The starting design is a 69-residue minibinder against a HIT domain-containing protein.

Target: MQGDTIFGKIVRGEIPTDFVYQDDLCVCIKDINPQAPVHLLVIPRKPIARLVDASPEDQALLGHLMLKAGEIARSAGCGDAFRLVINNGEQAGQTVFHLHLHILGNKVYTESGLGM

Starting design: MSERELRYQLLNLEAYMEYQFGYFARKFAEAKGGELEKLRRQFEKFLRDFGRDVEEFLRNLEEYIRRNQ

Structure prediction before any mutation:
């Protein structure tokens, strides 16, 4: 078990944050180092460290995150085209060990660009 | 705490620092009137909170070193 995370502090309201969206299960914020013209983070309030650390009882939460990601992308103007990315583990680029989904929009992607 | 968990903790500290510096850099650039005093107090609170998290990391690191001497 690692210590607390910046996303843990954000979802608990412990630091000032500009939210794009929030509900009882998750929040959305802008990435501070955007990799696309629209780069948002959907973050569950539950402190699951990595996608692989989720359990079957998290199924409804994960489904909620997927549906909200689409709604948020549409509200941000990229509902017709965006990538949803989860980095699982340090060697896949995960740097905050609190599950978060990247919404990457308003950038043209191709199949050859899956590795970024 | 394992070596991997210590590495994750250090990565989490780096992200905490980056997020907060980015946030305050924007807020200081946008500040009007008397907002600077409030921002100063908030920045000082962040530094104290971050310092406590760093101390926790250092305690965990010292314990790891002791257990692996």
């Amino acid at each position: 078990m690692q210590g607390d995370t910046i996303f843990g502090k954000i979802v608990r309201g412990e630091i000032p944050t500009d939210f794009v969206y929030q509900d009882d299960l998750c929040v959305c914020i802008k990435d501070i180092n955007p990799q696309a013209p629209v780069h948002l983070l959907v973050i569950p309030r539950k402190p699951i460290a990595r996608l692989v650390d989720a359990s079957p009882e998290d199924q409804a939460l994960l489904g909620h995150l997927m549906l909200k990601a689409g709604e948020i992308a549409r509200s941000a103007g990229c509902g017709d085209a965006f990538r949803l990315v989860i980095n699982n583990g340090e060697q896949a680029g995960q740097t905050v060990f609190h599950l978060h989904l990247h919404i990457l929009g308003n950038k043209v992607y191709t199949e050859s660009g899956l590795g970024m | 705490m394992s070596e991997r968990e210590l590495r994750y903790q250090l990565l989490n500290l780096e992200a905490y620092m980056e997020y907060q510096f980015g946030y305050f850099a924007r807020k200081f650039a946008e500040a009007k009137g008397g907002e600077l005093e409030k921002l100063r107090r908030q920045f000082e609170k962040f530094l104290r909170d971050f310092g406590r998290d760093v101390e926790e990391f250092l305690r965990n690191l010292e314990e790891y070193i002791r257990r692996n001497q």

The binder lays its first helix across several target loops and a short helix. Binder Tyr8 and Leu11 meet target Phe97, while binder Tyr16, Tyr19 and Gln20 cover a cluster of isoleucines. From the second helix, Asp53 pairs with target Lys9. All structures and binding effects described here come from computation, not experiment. Each design is compared with the baseline, the best design so far.

## Design 1: Positions 5, 23 and 53

Q: Binder Glu5 hydrogen-bonds to the backbone of target Met1, Tyr23 rests on target Pro16, and Asp53 pairs with target Lys9. What follows from Glu5 to Ile, Tyr23 to Asp and Asp53 to Tyr?

A: Predicted affinity is far lower, and no reliable binding arrangement emerges. Losing those interactions probably contributes, but no single edit can be blamed.

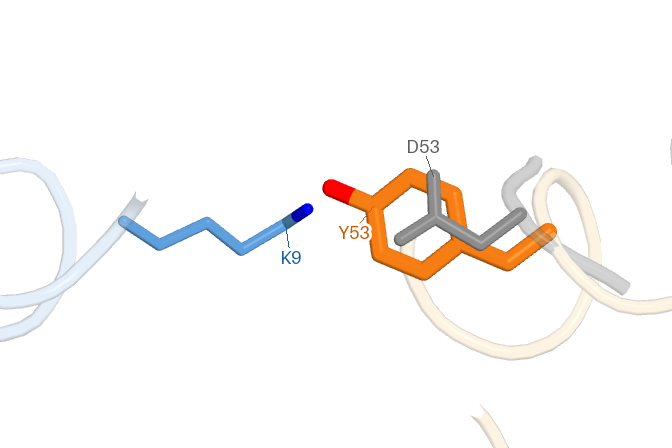
Binder Asp53 to Tyr beside target Lys9, with the old side chain gray, the new one orange and the target blue. Only one of the repeated predictions is pictured each time, with dashes for its possible hydrogen bonds; some don't hold up in repeat predictions, and the text doesn't count them.

## Design 2: Position 18

Q: Binder Glu18 grazes target Ile32 and Asn33. What does Glu18 to Arg do?

A: The charge reversal is predicted to be neutral. Arginine only brushes target Thr95, suggesting that neither side chain contributes much.

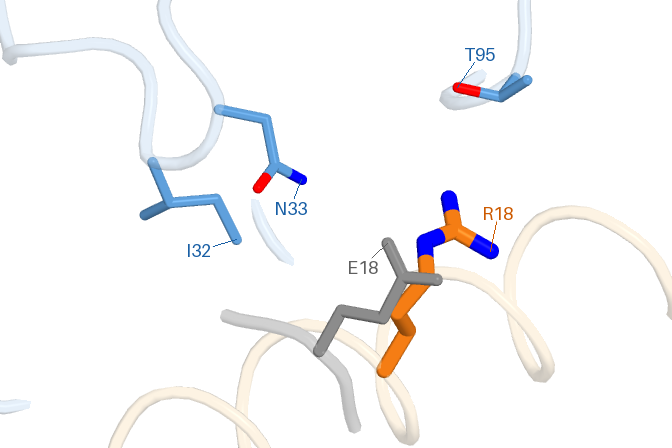
Binder Glu18 to Arg with target Ile32, Asn33 and Thr95.

## Design 3: Position 12

Q: Binder Asn12 touches target Thr5 and hydrogen-bonds to the backbone of target Phe97. How does Asn12 to Asp fare?

A: It is predicted to strengthen binding and joins the baseline. Aspartate still touches Thr5 but now bonds to the backbone of target Ile6. A carboxylate plausibly suits this spot because helices begin with exposed backbone NH groups.

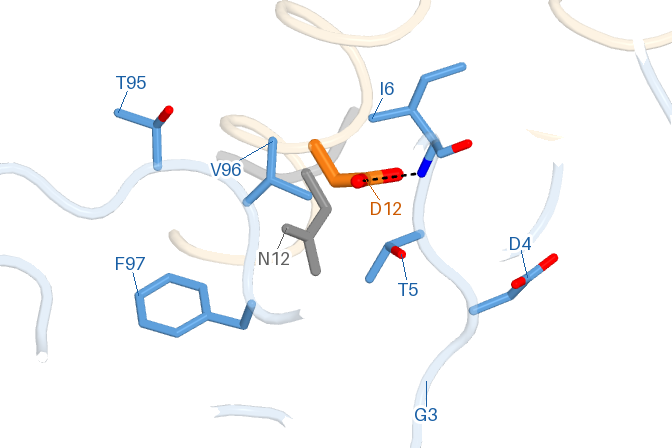
Binder Asn12 to Asp among target residues including Thr5, Ile6 and Phe97.

## Design 4: Position 11

Q: Binder Leu11 now only skims target Glu90 and Thr95. What about Leu11 to Trp?

A: Predicted affinity is higher, and the edit is carried forward. Tryptophan lies against target Glu90, Thr95 and Phe97, while binder Tyr8 gains a hydrogen bond to Glu90. The broad ring likely fills space that leucine leaves open.

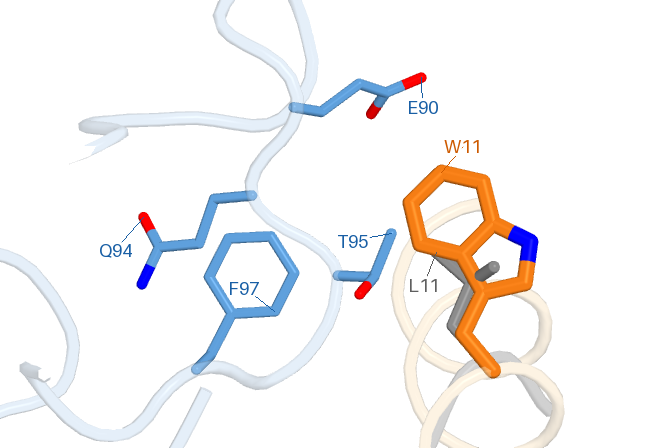
Binder Leu11 to Trp with target Glu90, Gln94, Thr95 and Phe97.

## Design 5: Position 36

Q: Binder Leu36, in the second helix, makes no lasting target contact. Does Leu36 to Ile matter?

A: Predicted affinity holds level, so the baseline stands. Isoleucine also stays off the target. Elsewhere, binder Tyr19 gains target Thr17 and binder Trp11 loses target Phe97.

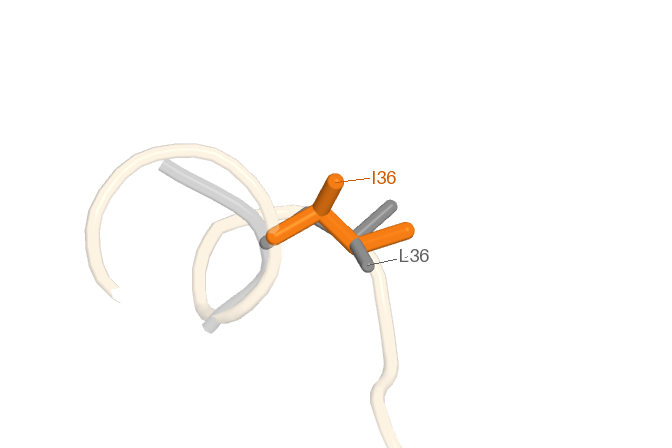
Binder Leu36 to Ile, with no target residue nearby.

## Design 6: Position 40

Q: Binder Arg40 also lies outside the interface. What comes of Arg40 to Glu?

A: The design is about as likely to bind, by the model, and is set aside. Glutamate finds no target partner either, which may explain the indifference to charge.

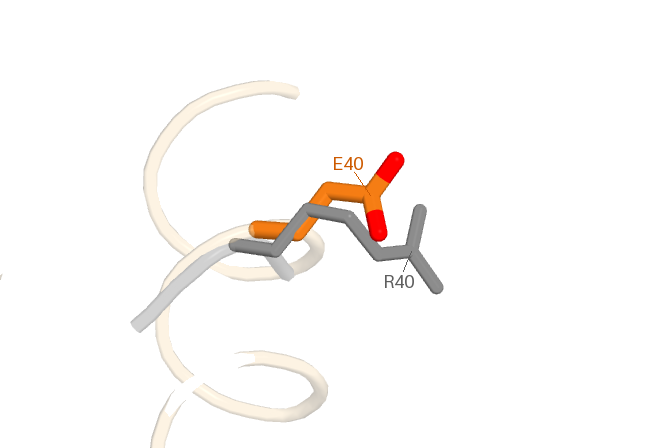
Binder Arg40 to Glu, with no target residue close enough to draw.

## Design 7: Position 19

Q: Binder Tyr19 sits against target Ile10, Ile29 and Ile32. What if Tyr19 to Phe removes its hydroxyl?

A: The edit is predicted to be neutral and is not kept. Phenylalanine meets target Ile6, Ile10, Ile15, Thr17 and Ile29, so the ring alone seems sufficient for this largely nonpolar patch.

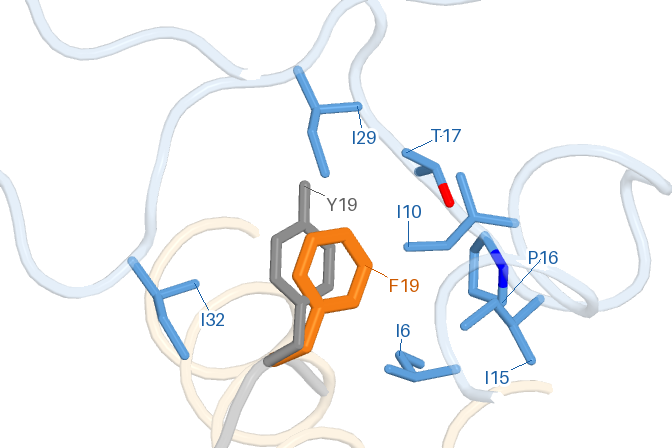
Binder Tyr19 to Phe among target residues including Ile10, Ile29 and Ile32.

## Design 8: Position 8

Q: Binder Tyr8 contacts target Phe97 and Glu90, hydrogen-bonding to the latter. How does Tyr8 to Ser compare?

A: It is predicted to weaken binding. Serine retains only Phe97, which binder Trp11 no longer contacts. Its hydroxyl probably cannot reach Glu90 from so short a side chain.

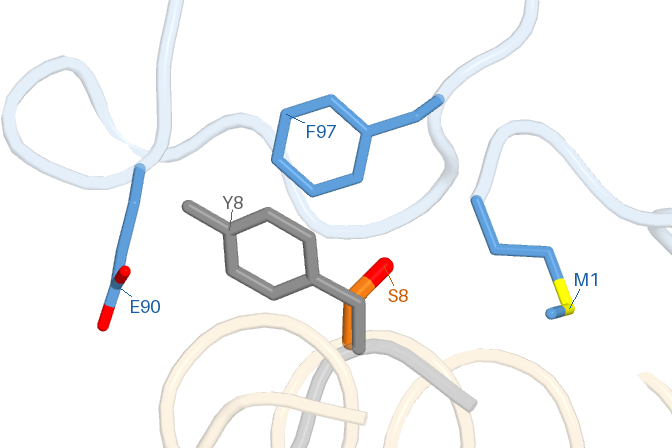
Binder Tyr8 to Ser with target Met1, Glu90 and Phe97.

## Design 9: Positions 18, 19 and 36

Q: Binder Glu18 grazes target Ile32 and Asn33, Tyr19 covers the target's isoleucines, and Leu36 has no partner. What do Glu18 to Gln, Tyr19 to Phe and Leu36 to Ile do together?

A: Predicted affinity is about the same, and the baseline stays. Glutamine settles against Ile32 and phenylalanine spreads over the isoleucine patch, so extra contact need not mean an advantage.

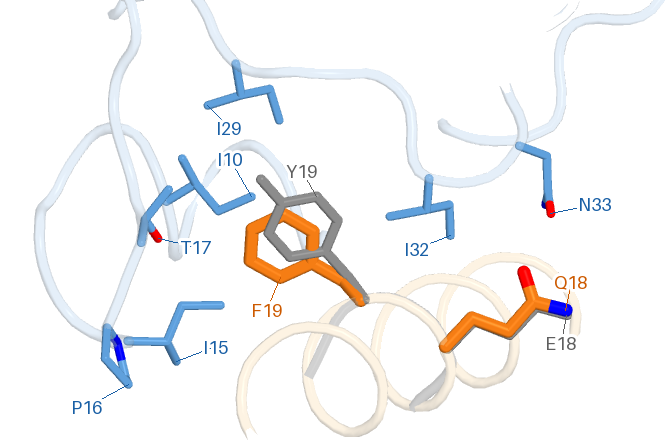
Binder Tyr19 to Phe and Glu18 to Gln near target Ile10, Ile15, Ile32 and Asn33.

## Design 10: Position 23

Q: Binder Tyr23 lies along target Pro16, Thr17 and Asp18. What is the effect of Tyr23 to Phe?

A: Predicted binding is essentially unchanged. Phenylalanine keeps the same contacts, implying that the ring does the work.

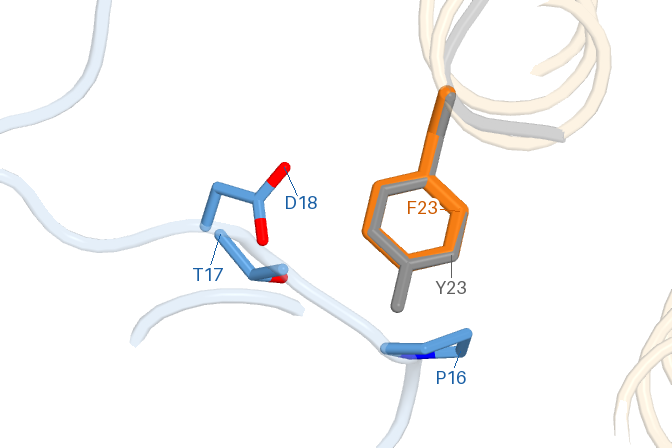
Binder Tyr23 to Phe with target Pro16, Thr17 and Asp18.

## Design 11: Position 53

Q: Binder Asp53 forms a salt bridge with target Lys9. What happens when Asp53 to Glu lengthens the side chain?

A: This is predicted to be neutral. The bridge survives, although glutamate approaches the like charge of target Asp4. Either acid appears to serve.

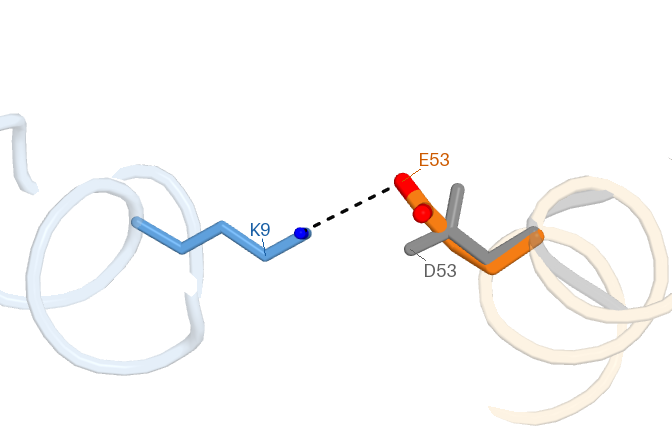
Binder Asp53 to Glu beside target Lys9.

## Design 12: Position 42

Q: From the second helix, binder Gln42 touches target Pro16. What does Gln42 to Tyr bring?

A: The design is less likely to bind, by the model. Tyrosine holds no stable target contact, though binder Tyr19 gains target Ile6. The bulkier ring may not fit beside Pro16.

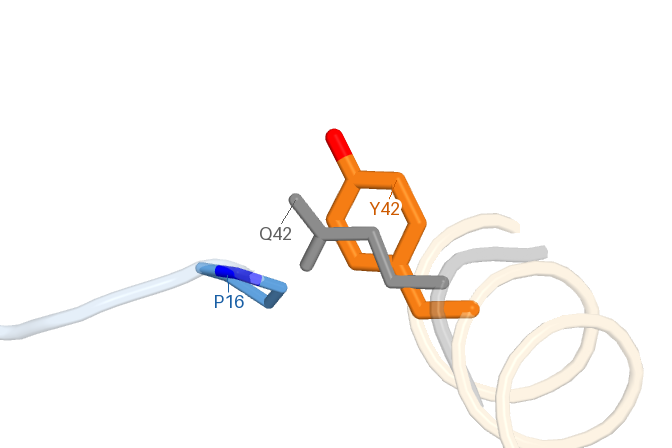
Binder Gln42 to Tyr beside target Pro16.

## Design 13: Positions 20, 24 and 60

Q: Binder Gln20 contacts target Ile15, Phe24 brushes target Pro16, and Asn60 is off the interface. What about Gln20 to Met, Phe24 to Leu and Asn60 to Asp?

A: Together they leave predicted affinity about level. Methionine reaches both Ile15 and Pro16, while the other new residues stay clear of the target. Gains and losses may cancel.

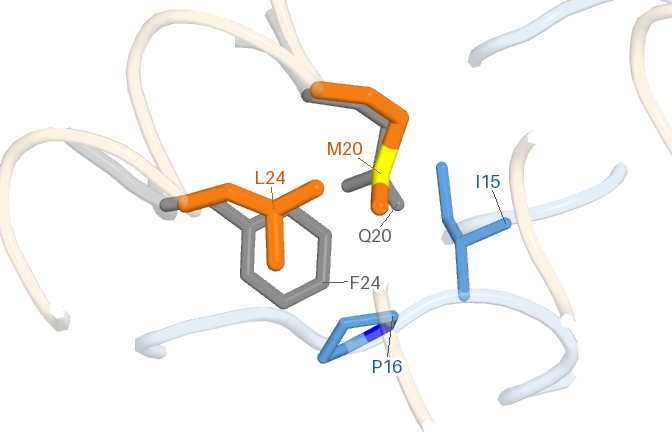
Binder Gln20 to Met and Phe24 to Leu with target Ile15 and Pro16.

## Design 14: Positions 20, 26 and 27

Q: Binder Gln20 meets target Ile15, while binder Arg26 and Lys27 form salt bridges with target Asp18. How do Gln20 to Asp, Arg26 to Glu and Lys27 to Glu fare?

A: They are predicted to be strongly deleterious, and the binder cannot be placed with confidence. Repulsion from Asp18 and a charge beside nonpolar Ile15 are both plausible causes, which this design cannot separate.

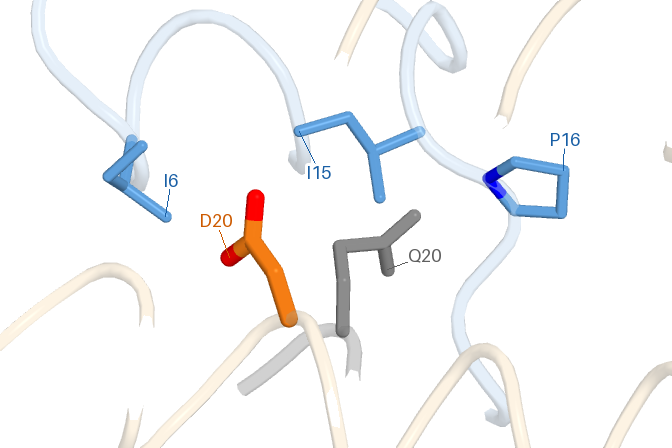
Binder Gln20 to Asp with target Ile6, Ile15 and Pro16.

## Design 15: Position 8

Q: Binder Tyr8 touches target Phe97 and hydrogen-bonds to target Glu90. What does Tyr8 to Arg do?

A: Predicted affinity is lower. Despite its positive charge, arginine contacts only Phe97. As with serine, losing Glu90 is the likely cost.

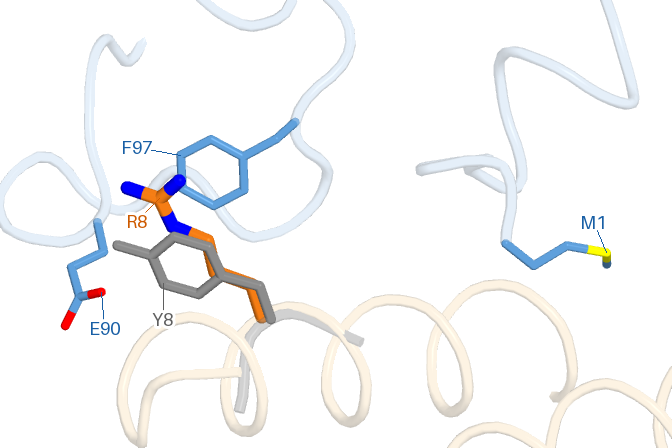
Binder Tyr8 to Arg with target Met1, Glu90 and Phe97.

## Design 16: Position 16

Q: Binder Tyr16 spans target Ile6, Lys9 and Ile15. What follows from Tyr16 to Ile?

A: It is predicted to weaken binding greatly. Isoleucine keeps Ile6 and Lys9 but misses Ile15, and binder Trp11 loses target Phe97. New contacts at binder Ala15 and Glu18 hint that the helix resettles around the shorter side chain.

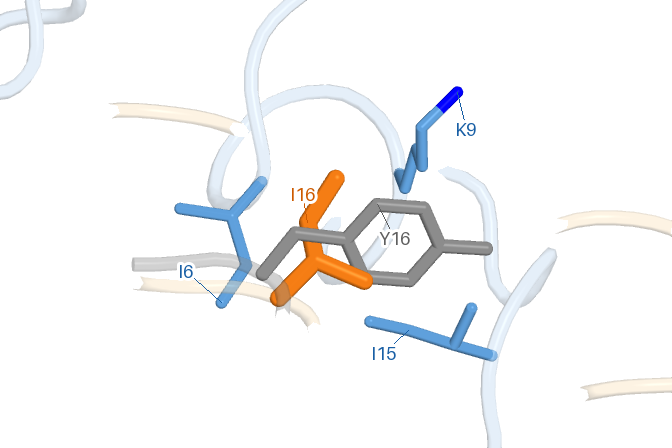
Binder Tyr16 to Ile with target Ile6, Lys9 and Ile15.

## Design 17: Positions 19, 36 and 40

Q: Binder Tyr19 rests on target Ile10, Ile29 and Ile32, while binder Leu36 and Arg40 lack target partners. What do Tyr19 to Phe, Leu36 to Ile and Arg40 to Glu do together?

A: The combination is predicted to be beneficial and becomes the baseline. Phenylalanine contacts target Ile10, Ile15, Thr17 and Ile32, and the other two remain off the interface. Each edit alone is neutral in the model, and the contacts do not explain their joint effect.

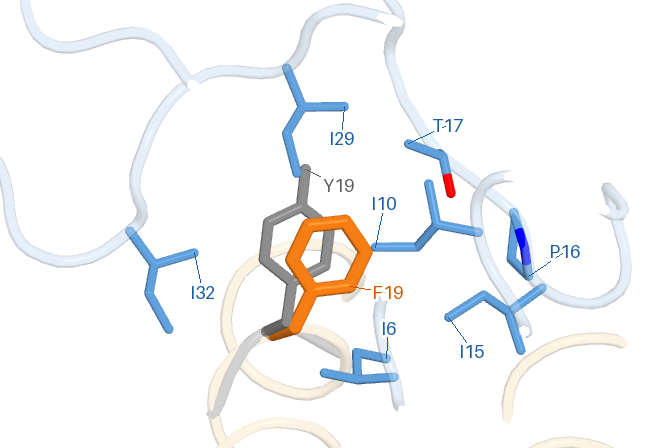
Binder Tyr19 to Phe among target residues including Ile10, Ile15, Thr17 and Ile32.

## What the predictions favor

Design 17 is the best overall, with far higher predicted affinity than the start. It carries Leu11 to Trp, Asn12 to Asp, Tyr19 to Phe, Leu36 to Ile and Arg40 to Glu.

Final design: MSERELRYQLWDLEAYMEFQFGYFARKFAEAKGGEIEKLERQFEKFLRDFGRDVEEFLRNLEEYIRRNQ

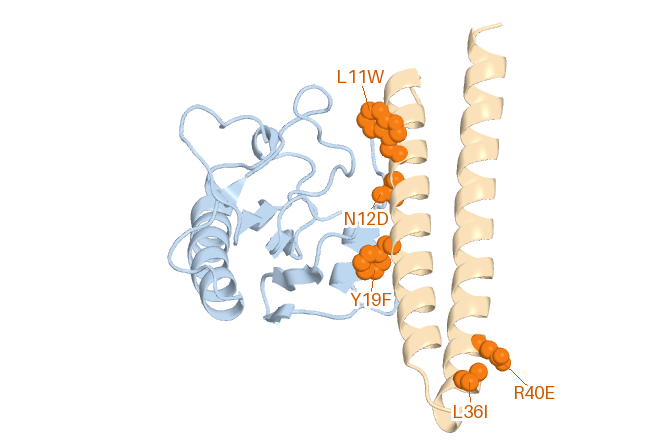
The final complex, with the target pale blue, the binder pale orange and side chains that differ from the start as orange spheres.

The predictions favor an aromatic face on the binder's first helix. At one end, Tyr8 and Trp11 engage target Glu90 and Phe97. In the middle, binder Tyr16 reaches from target Ile6 to Ile15. Either tyrosine or phenylalanine serves at binder position 19, on the isoleucine patch, and at 23, against target Pro16.

Around these rings, the model favors well-placed charges: binder Asp12 at the backbone of target Ile6, binder Arg7 beside target Glu90, basic residues at 26 and 27 facing target Asp18, and an acid at 53 facing target Lys9. Only Asp12 shows a predicted benefit in isolation, and the others rest mainly on contacts or grouped edits. Binder Phe19, Ile36 and Glu40 are favored as a set.

The predictions argue against giving up the binder's rings at 8 and 16 or placing tyrosine at 42. With less certainty about which edit is responsible, they also disfavor acids along binder positions 20, 23, 26 and 27, which face the target loop from Ile15 to Asp18.